Designing a minibinder against a Spongiibacter acyl-CoA thioester hydrolase

Target sequence: MARDISSQRLELDNYPLQKLMETRYSDMDSYAHLNNGSIGRLYENCRALMHIEIYQKTDLFVPNATERTLLVECRLRYLHEGHFPGAVTVGTGIGGIGRSSYRVHQALFQDGRCIGLCDAVMVRVLGDTPSAIEGELRDRFSALLVKAPE

Starting binder: DEERTYTLYVDGGSIVIRYRYDSDTGITEFYFKLYYDPDDDDGDSSSSLSDLNSAFIDLVFELAAQF

Here is the predicted structure of the unmutated complex.
């Protein structure tokens, strides 16, 4: 499990999107470390930002949106504890592009160290139907490939 | 090393949850996968896949927070 983590996953520069965010007091657990659920929501926020970049619009997140991106698989690995106060950086990029599905590779950094990884499988849907990622849209996904994709 | 796997059956599908802890590295891993089965869906709502996905995402964060 842990021995299969490529060193390339631990390098922020390999992720085309990088977002600095402040941690919040409410992100701490009872042991004064960033709690695992809060870390997951940091990754989620950054996937949303990635989708805004790809689709060039924000109406993906409105009621009755025809275009949707669905999370169908998620692997969260916690390598080191995170701390409040302070900032974290989330690296985000595409790990691979299938017909209607794609992999998102993410890594969380604090104080110059990778403290966590997130691997998500997502599906493009139109009106609840998985829909092919083609043409200009596929080019936009490809522009955000991590430097060492699968 | 510690590993646990659970399957939750919900309207419209199932969710597989796997927890792993590697004592050599100290790394904790959560794995979640949503299986959507439209034949088990009530068939009435065009938004039922989105509702299932939202519940899945909330479950991912709720369970991760407990460890």
């Amino acid at each position: 499990m842990a021995r299969d983590i490529s060193s390339q996953r631990l390098e922020l520069d390999n992720y085309p999107l990088q977002k600095l965010m402040e941690t919040r007091y409410s992100d701490m657990d009872s042991y004064a470390h960033l709690n695992n659920g809060s870390i997951g929501r940091l990754y989620e926020n950054c996937r949303a930002l990635m989708h805004i970049e790809i689709y060039q619009k924000t109406d993906l997140f409105v009621p009755n949106a025809t275009e949707r991106t669905l999370l169908v698989e998620c692997r969260l690995r916690y390598l080191h504890e995170g701390h409040f106060p302070g900032a974290v950086t989330v690296g985000t990029g595409i790990g691979g592009i299938g017909r209607s599905s794609y992999r998102v590779h993410q890594a969380l950094f604090q104080d110059g160290r990778c403290i966590g990884l997130c691997d998500a499988v997502m599906v493009r849907v139109l009106g609840d139907t998985p829909s092919a990622i083609e043409g200009e849209l596929r080019d936009r996904f490809s522009a955000l490939l991590v430097k060492a994709p699968e | 090393d510690e590993e646990r796997t659970y399957t939750l059956y919900v309207d419209g599908g199932s969710i597989v949850i796997r927890y792993r802890y590697d004592s050599d590295t100290g790394i904790t891993e959560f794995y979640f996968k949503l299986y959507y089965d439209p034949d088990d869906d009530d068939g009435d709502s065009s938004s039922s896949l989105s509702d299932l996905n939202s519940a899945f995402i909330d479950l991912v964060f709720e369970l991760a927070a407990q460890f």

All structures and binding effects described here are predicted by computation, and none has been measured.

1. What happens when the binder changes D to P at position 11 and A to L at position 64? D11 lies in a loop without steady target contact, while helical A64 rests against and hydrogen bonds to target N36. The design is expected to be a stronger binder and becomes the current lead. L64 stays against N36 and also reaches target L76. Since P11 makes no lasting contact, the added hydrophobic packing is the likelier cause.

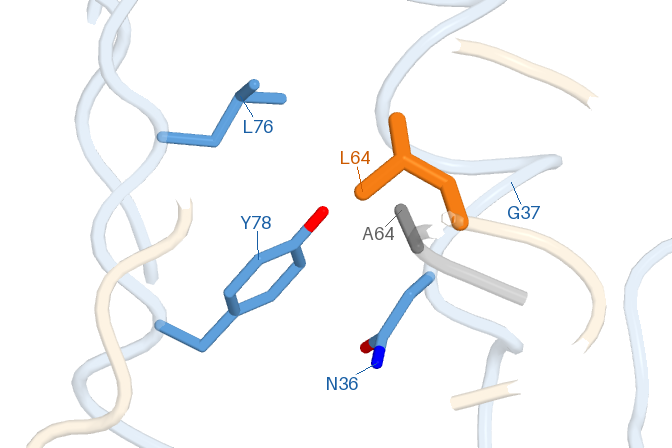
A to L at position 64 near target N36, G37, L76 and Y78, with the old side chain gray, the new one orange and target residues blue. The close-ups each come from a single predicted structure, whose polar contacts are dashed; a bond that most other predictions lack is treated as absent in the text.

2. How does the lead respond to D to M at position 1 and K to V at position 33? D1 has no regular partner, and K33, on the binder's third strand, forms a salt bridge with target E73. Predicted binding is about the same, so the lead stands. M1 meets the target's own M1, and V33 still touches E73. The lost salt bridge may be dispensable, or offset by a new one between binder E29 and target R75.

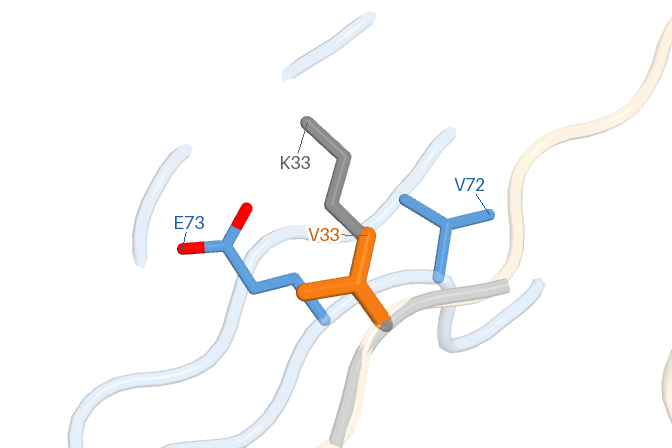
K to V at position 33, with target V72 and E73.

3. What follows from E to D at position 2, T to V at 28, S to T at 48 and L to K at 64? E2 is free of the target, T28 pairs its backbone with target Y78, S48 grazes D128, and L64 contacts N36 and L76. These swaps are predicted to destabilize the complex greatly and are dropped. V28 keeps the pairing and positions 2 and 48 change little, but K64 loses its hold on the target. A charge in place of a packed leucine is the main suspect.

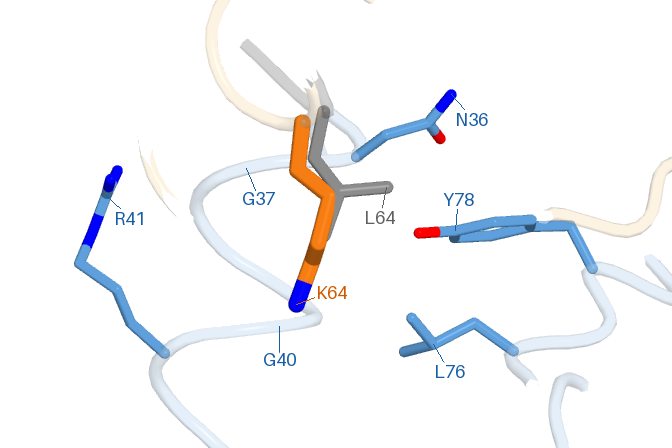
L to K at position 64, with target N36, G37, G40, R41, L76 and Y78.

4. Does binding shift with E to M at position 29 and F to H at 61? E29 lies against target R75 and R77, and F61 covers G40, R41 and E44 on a target helix. The complex is predicted to be about as stable, and the lead is unchanged. M29 keeps both arginines and adds target M1. H61 gives up G40 but hydrogen bonds to E44, plausibly an even trade.

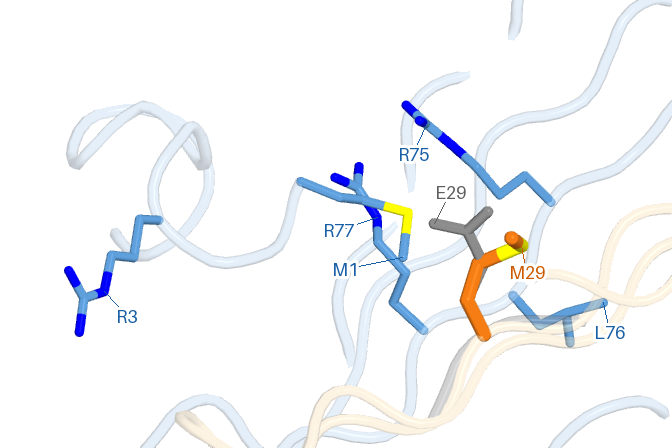
E to M at position 29, with target M1, R3, R75, L76 and R77.

5. What comes of F to A at position 30, F to W at 32, I to L at 57 and F to H at 67? The side chain of F30 contacts target Y78, F32 contacts C74 and L76, I57 touches L71, and F67 makes a backbone hydrogen bond to N36. A much weaker binder is expected, and the design is set aside. A30 and W32 keep their backbone pairing but lose their side-chain packing, L57 retains L71, and H67 only brushes the target. Strand pairing probably needs well-fitted side chains beside it, though no single swap can be blamed.

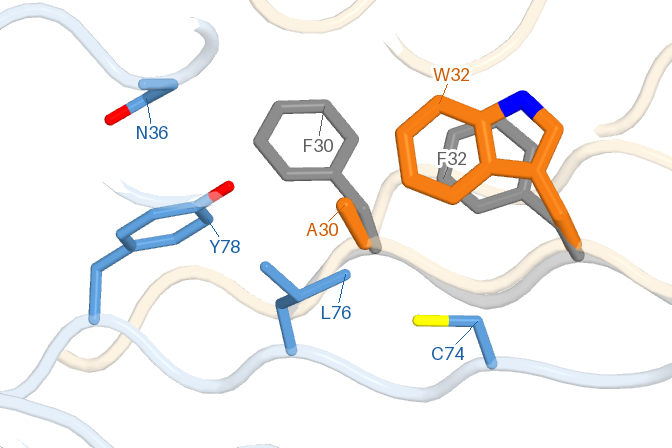
F to W at position 32 and F to A at 30, with target N36, C74, L76 and Y78.

6. What is the effect of E to D at position 2 and V to A at 60? E2 has no steady contact, and helical V60 just reaches target C74. The pair is predicted to destabilize the complex and is not kept. Neither new residue holds the target, and binder F32 and L64 lose C74 and L76, respectively. Shrinking position 60 may loosen the hydrophobic cluster around it.

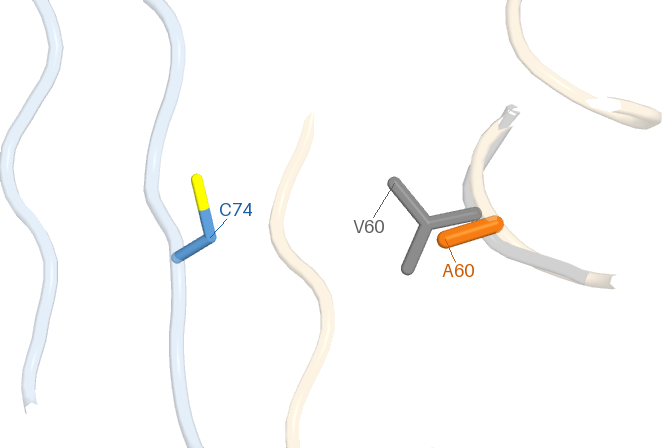
V to A at position 60, with target C74.

7. How does a design fare with G to E at position 26, F to Y at 30, L to V at 34 and F to Y at 61? G26 skims target Y78, F30 packs against it, L34 pairs with V72, and F61 covers G40, R41 and E44. Expected binding is similar, so the lead stays. E26 remains peripheral, Y30 and V34 preserve the old contacts, and Y61 adds a hydrogen bond to the G40 backbone. Conservative swaps seem tolerated here.

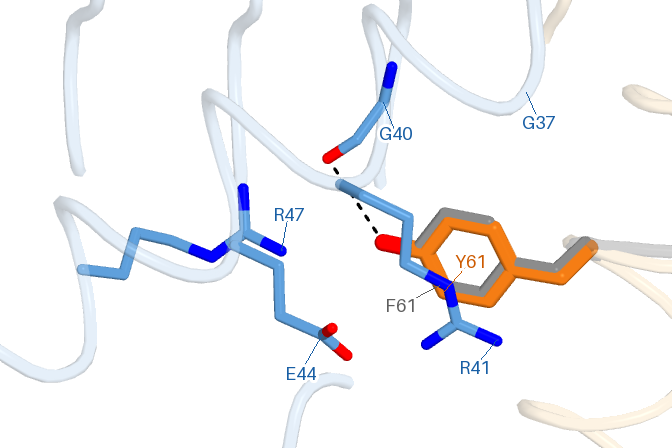
F to Y at position 61, with target G37, G40, R41, E44 and R47.

8. What do D to M at position 1 and A to Q at 65 do? D1 lacks a steady partner, and A65 lightly touches target G37. Predicted stability hardly moves, and neither swap is adopted. Binder M1 grazes target M1, while Q65 gains a backbone hydrogen bond with target N35. Such a bond may do little more than replace one to water.

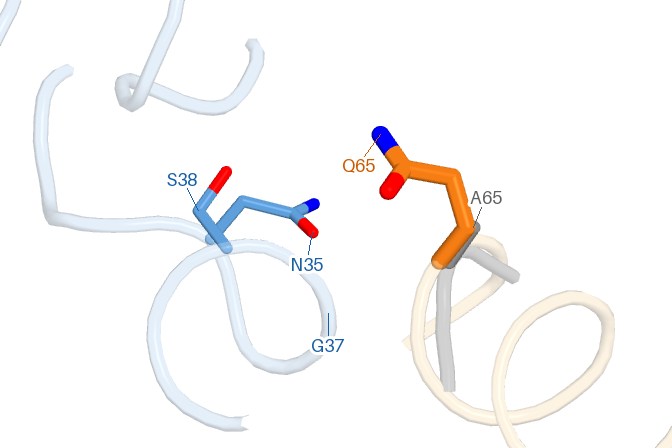
A to Q at position 65, with target N35, G37 and S38.

9. What results from E to W at position 2 and F to L at 56? E2 makes no lasting contact, while F56 extends from the helix onto target L71 and V72. This design is expected to be a weaker binder, leaving the lead in place. Neither W2 nor L56 settles against the target. Leucine is hydrophobic too, but probably lacks the reach of the ring.

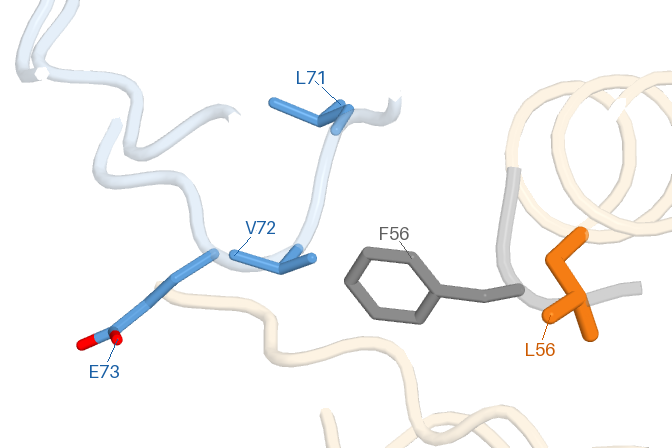
F to L at position 56, with target L71, V72 and E73.

10. Where do I to V at position 57 and L to N at 64 leave the complex? I57 touches target L71, and L64 spans N36 and L76. The swaps are predicted to destabilize it and are discarded. V57 keeps L71, while N64 hydrogen bonds to target N36 and Y78 but loses L76. Polar bonds apparently do not repay the hydrophobic contact given up.

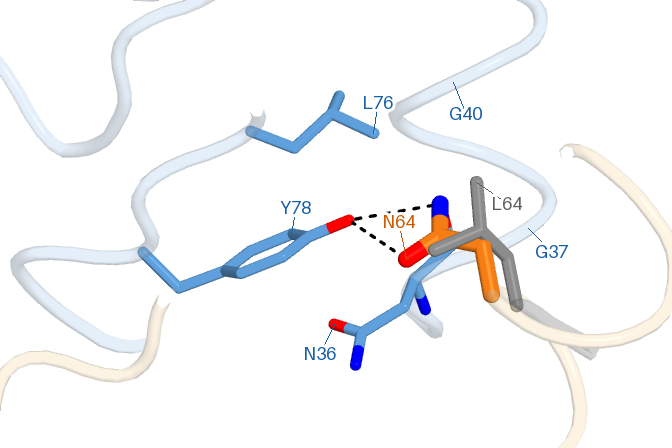
L to N at position 64, with target N36, G37, G40, L76 and Y78.

11. What changes with D to N at position 1, Y to H at 21, N to Q at 53 and I to T at 57? D1 and Y21 have no steady partners. N53 rests on target L70 and hydrogen bonds to the L71 backbone, and I57 packs against L71. No real change in binding is predicted, and the lead holds. N1 and H21 remain unengaged, and Q53 preserves both interactions. T57 lets go of L71, suggesting that this contact contributes little.

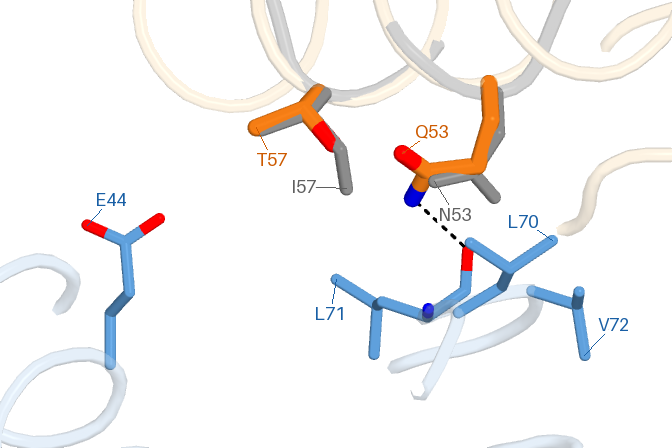
N to Q at position 53 and I to T at 57, with target E44, L70, L71 and V72.

12. How does the helix take S to A at position 50, N to S at 53, V to M at 60 and A to D at 65? S50 hydrogen bonds to target R68 and D128, N53 engages L70 and the L71 backbone, V60 grazes C74, and A65 grazes G37. Together the swaps are predicted to stabilize the complex, making this the current lead. A50 trades its hydrogen bonds for packing against L70, and S53 keeps the asparagine's contacts. M60 fills in against L71 and C74, and D65 forms a salt bridge with target R41. Fuller packing and the charge pair could both help.

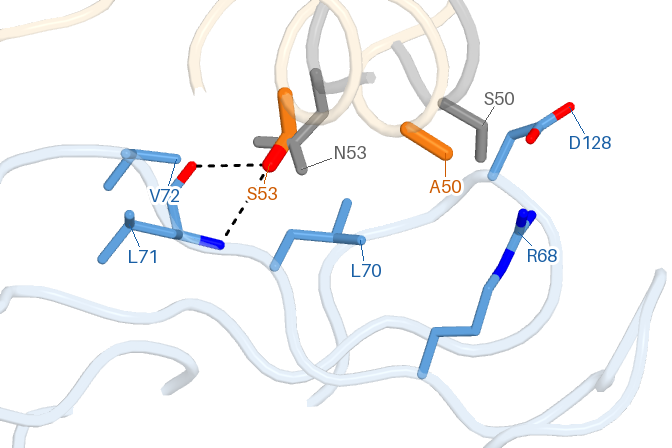
N to S at position 53 and S to A at 50, with target R68, L70, L71, V72 and D128.

13. What about V to F at position 16 and S to T at 48? V16, on the second strand, has no steady target contact, and loop residue S48 touches target D128. The design is expected to bind about as well as the lead, which stays. F16 remains out of contact and T48 keeps D128, so the added bulk seems to find little to do.

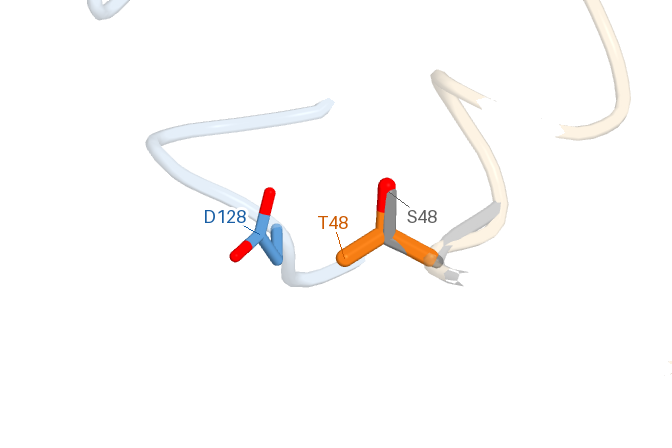
S to T at position 48, with target D128.

14. What happens with D to Q at position 22, K to N at 33, M to Y at 60 and L to Y at 64? D22 and K33 form salt bridges with target R3 and E73, M60 contacts L71 and C74, and L64 contacts N36 and L76. The predicted result is a far weaker binder, and it is dropped. Both salt bridges vanish, Y60 shifts to L76, and Y64 shifts to G37. The rigid rings may fit this space poorly, with the lost charges possibly adding to the cost.

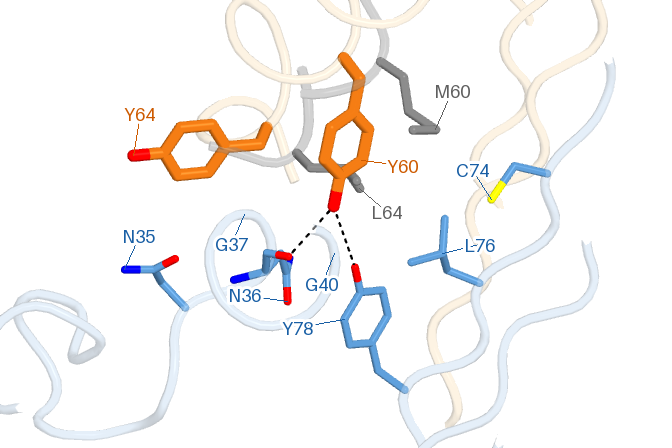
L to Y at position 64 and M to Y at 60, with target N35, N36, G37, G40, C74, L76 and Y78.

15. Do I to T at position 57 and E to D at 62 alter binding? I57 lies against target L71, and E62 has no regular partner. The modelled complex is about equally stable, so the lead remains. T57 only skims target E44 and L71, and D62 stays free. Position 57 again appears not to need a large hydrophobic side chain.

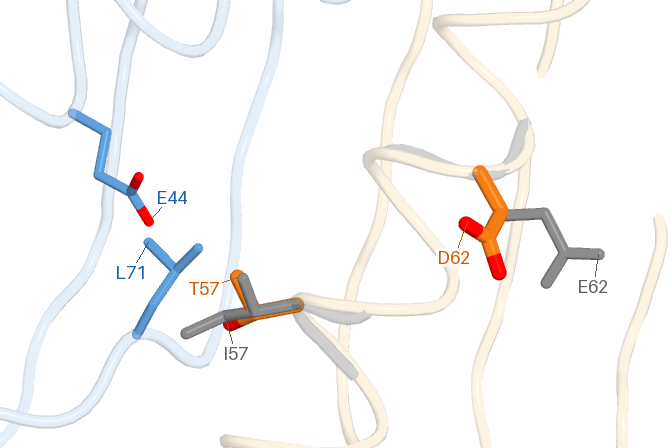
I to T at position 57 and E to D at 62, with target E44 and L71.

16. How do L to T at position 59 and F to Y at 67 play out? L59 has no steady target contact, and terminal F67 makes a backbone hydrogen bond to target N36. Expected binding is essentially level, and neither swap is carried forward. T59 stays uninvolved, though neighboring M60 loses target L71. Y67 retains its bond, as suits a similar ring interacting through its backbone.

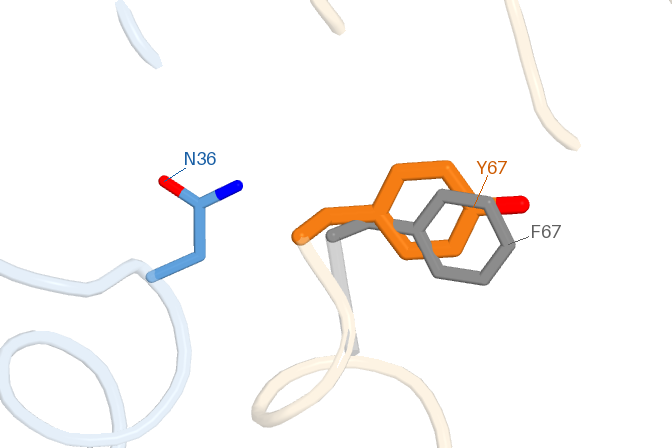
F to Y at position 67, with target N36.

17. What is the outcome of E to D at position 3 and A to E at 55? Neither E3, on the first strand, nor helical A55 holds the target. Predicted stability is much the same, and the lead is retained. The new residues also make no steady contact, which probably explains the indifference.

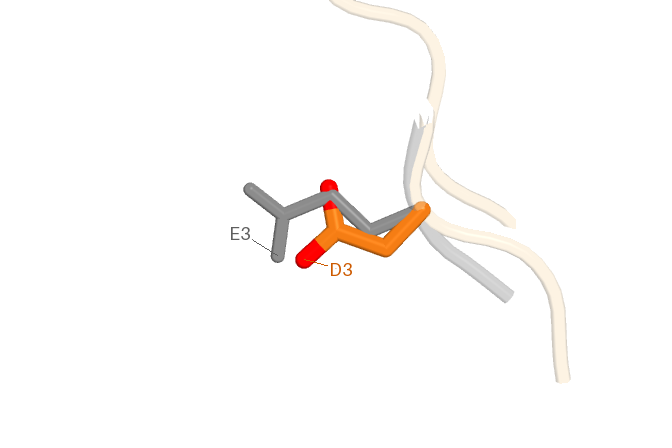
E to D at position 3, with no target residue close enough to draw.

18. What follows from E to R at position 29, Y to Q at 31, S to A at 53 and L to I at 64? E29 lies against target R75 and R77, Y31 contacts E73 and R75, S53 hydrogen bonds to the L71 backbone, and L64 spans N36 and L76. A weaker binder is expected, so the lead stands. R29 brings positive charge close to R75, and Q31 keeps its hydrogen bond to E73 but packs less. A53 loses its hydrogen bond, and I64 no longer reaches L76. Any of these could contribute.

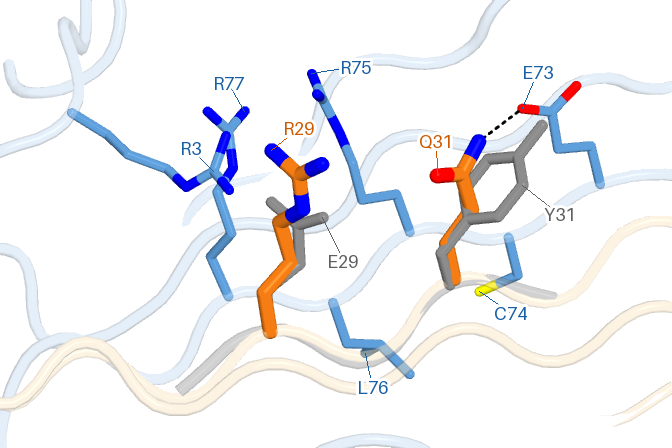
E to R at position 29 and Y to Q at 31, with target R3, E73, C74, R75, L76 and R77.

The best design overall is design 12, which carries P11, A50, S53, M60, L64 and D65 and is expected to be a far stronger binder than the start.

Final binder: DEERTYTLYVPGGSIVIRYRYDSDTGITEFYFKLYYDPDDDDGDSSSSLADLSSAFIDLMFELLDQF

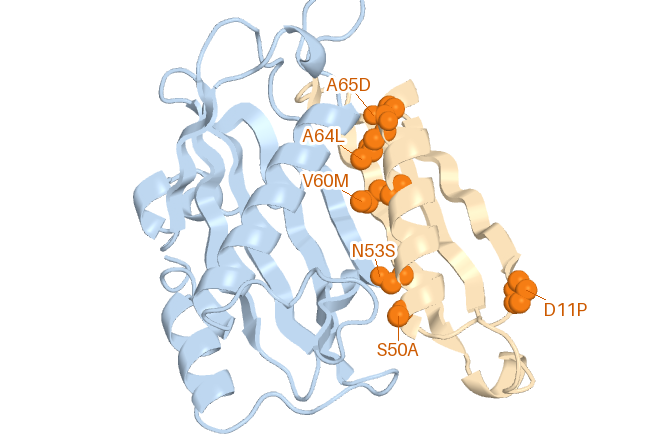
The final complex, with the target pale blue, the binder pale orange and side chains that differ from the start as orange spheres.

The predictions favor a binder that pairs its backbone at positions 28, 30, 32 and 34 with target Y78, L76, C74 and V72, then covers that strand with fitted hydrophobic side chains. On the binder, these are phenylalanine or tyrosine at 30, phenylalanine at 32 and 56, methionine at 60 and leucine at 64. Position 64 has the most consistent evidence: every replacement for leucine loses target L76 and belongs to a design predicted to be weaker, although other swaps always accompany it.

Around this core, the favored design has a hydrogen-bonding side chain at 53 for the target's L71 backbone, alanine at 50 against L70, a ring at 61 over the target helix, and acidic residues at 22 and 65 facing target R3 and R41. Binder position 57 tolerates threonine, and swaps away from the interface generally offer little. The predictions argue against shrinking positions 30, 56 or 60, putting bulkier rings at 32, 60 or 64, making 64 polar or charged, and, more tentatively, placing a positive charge at 29 beside the target's arginines.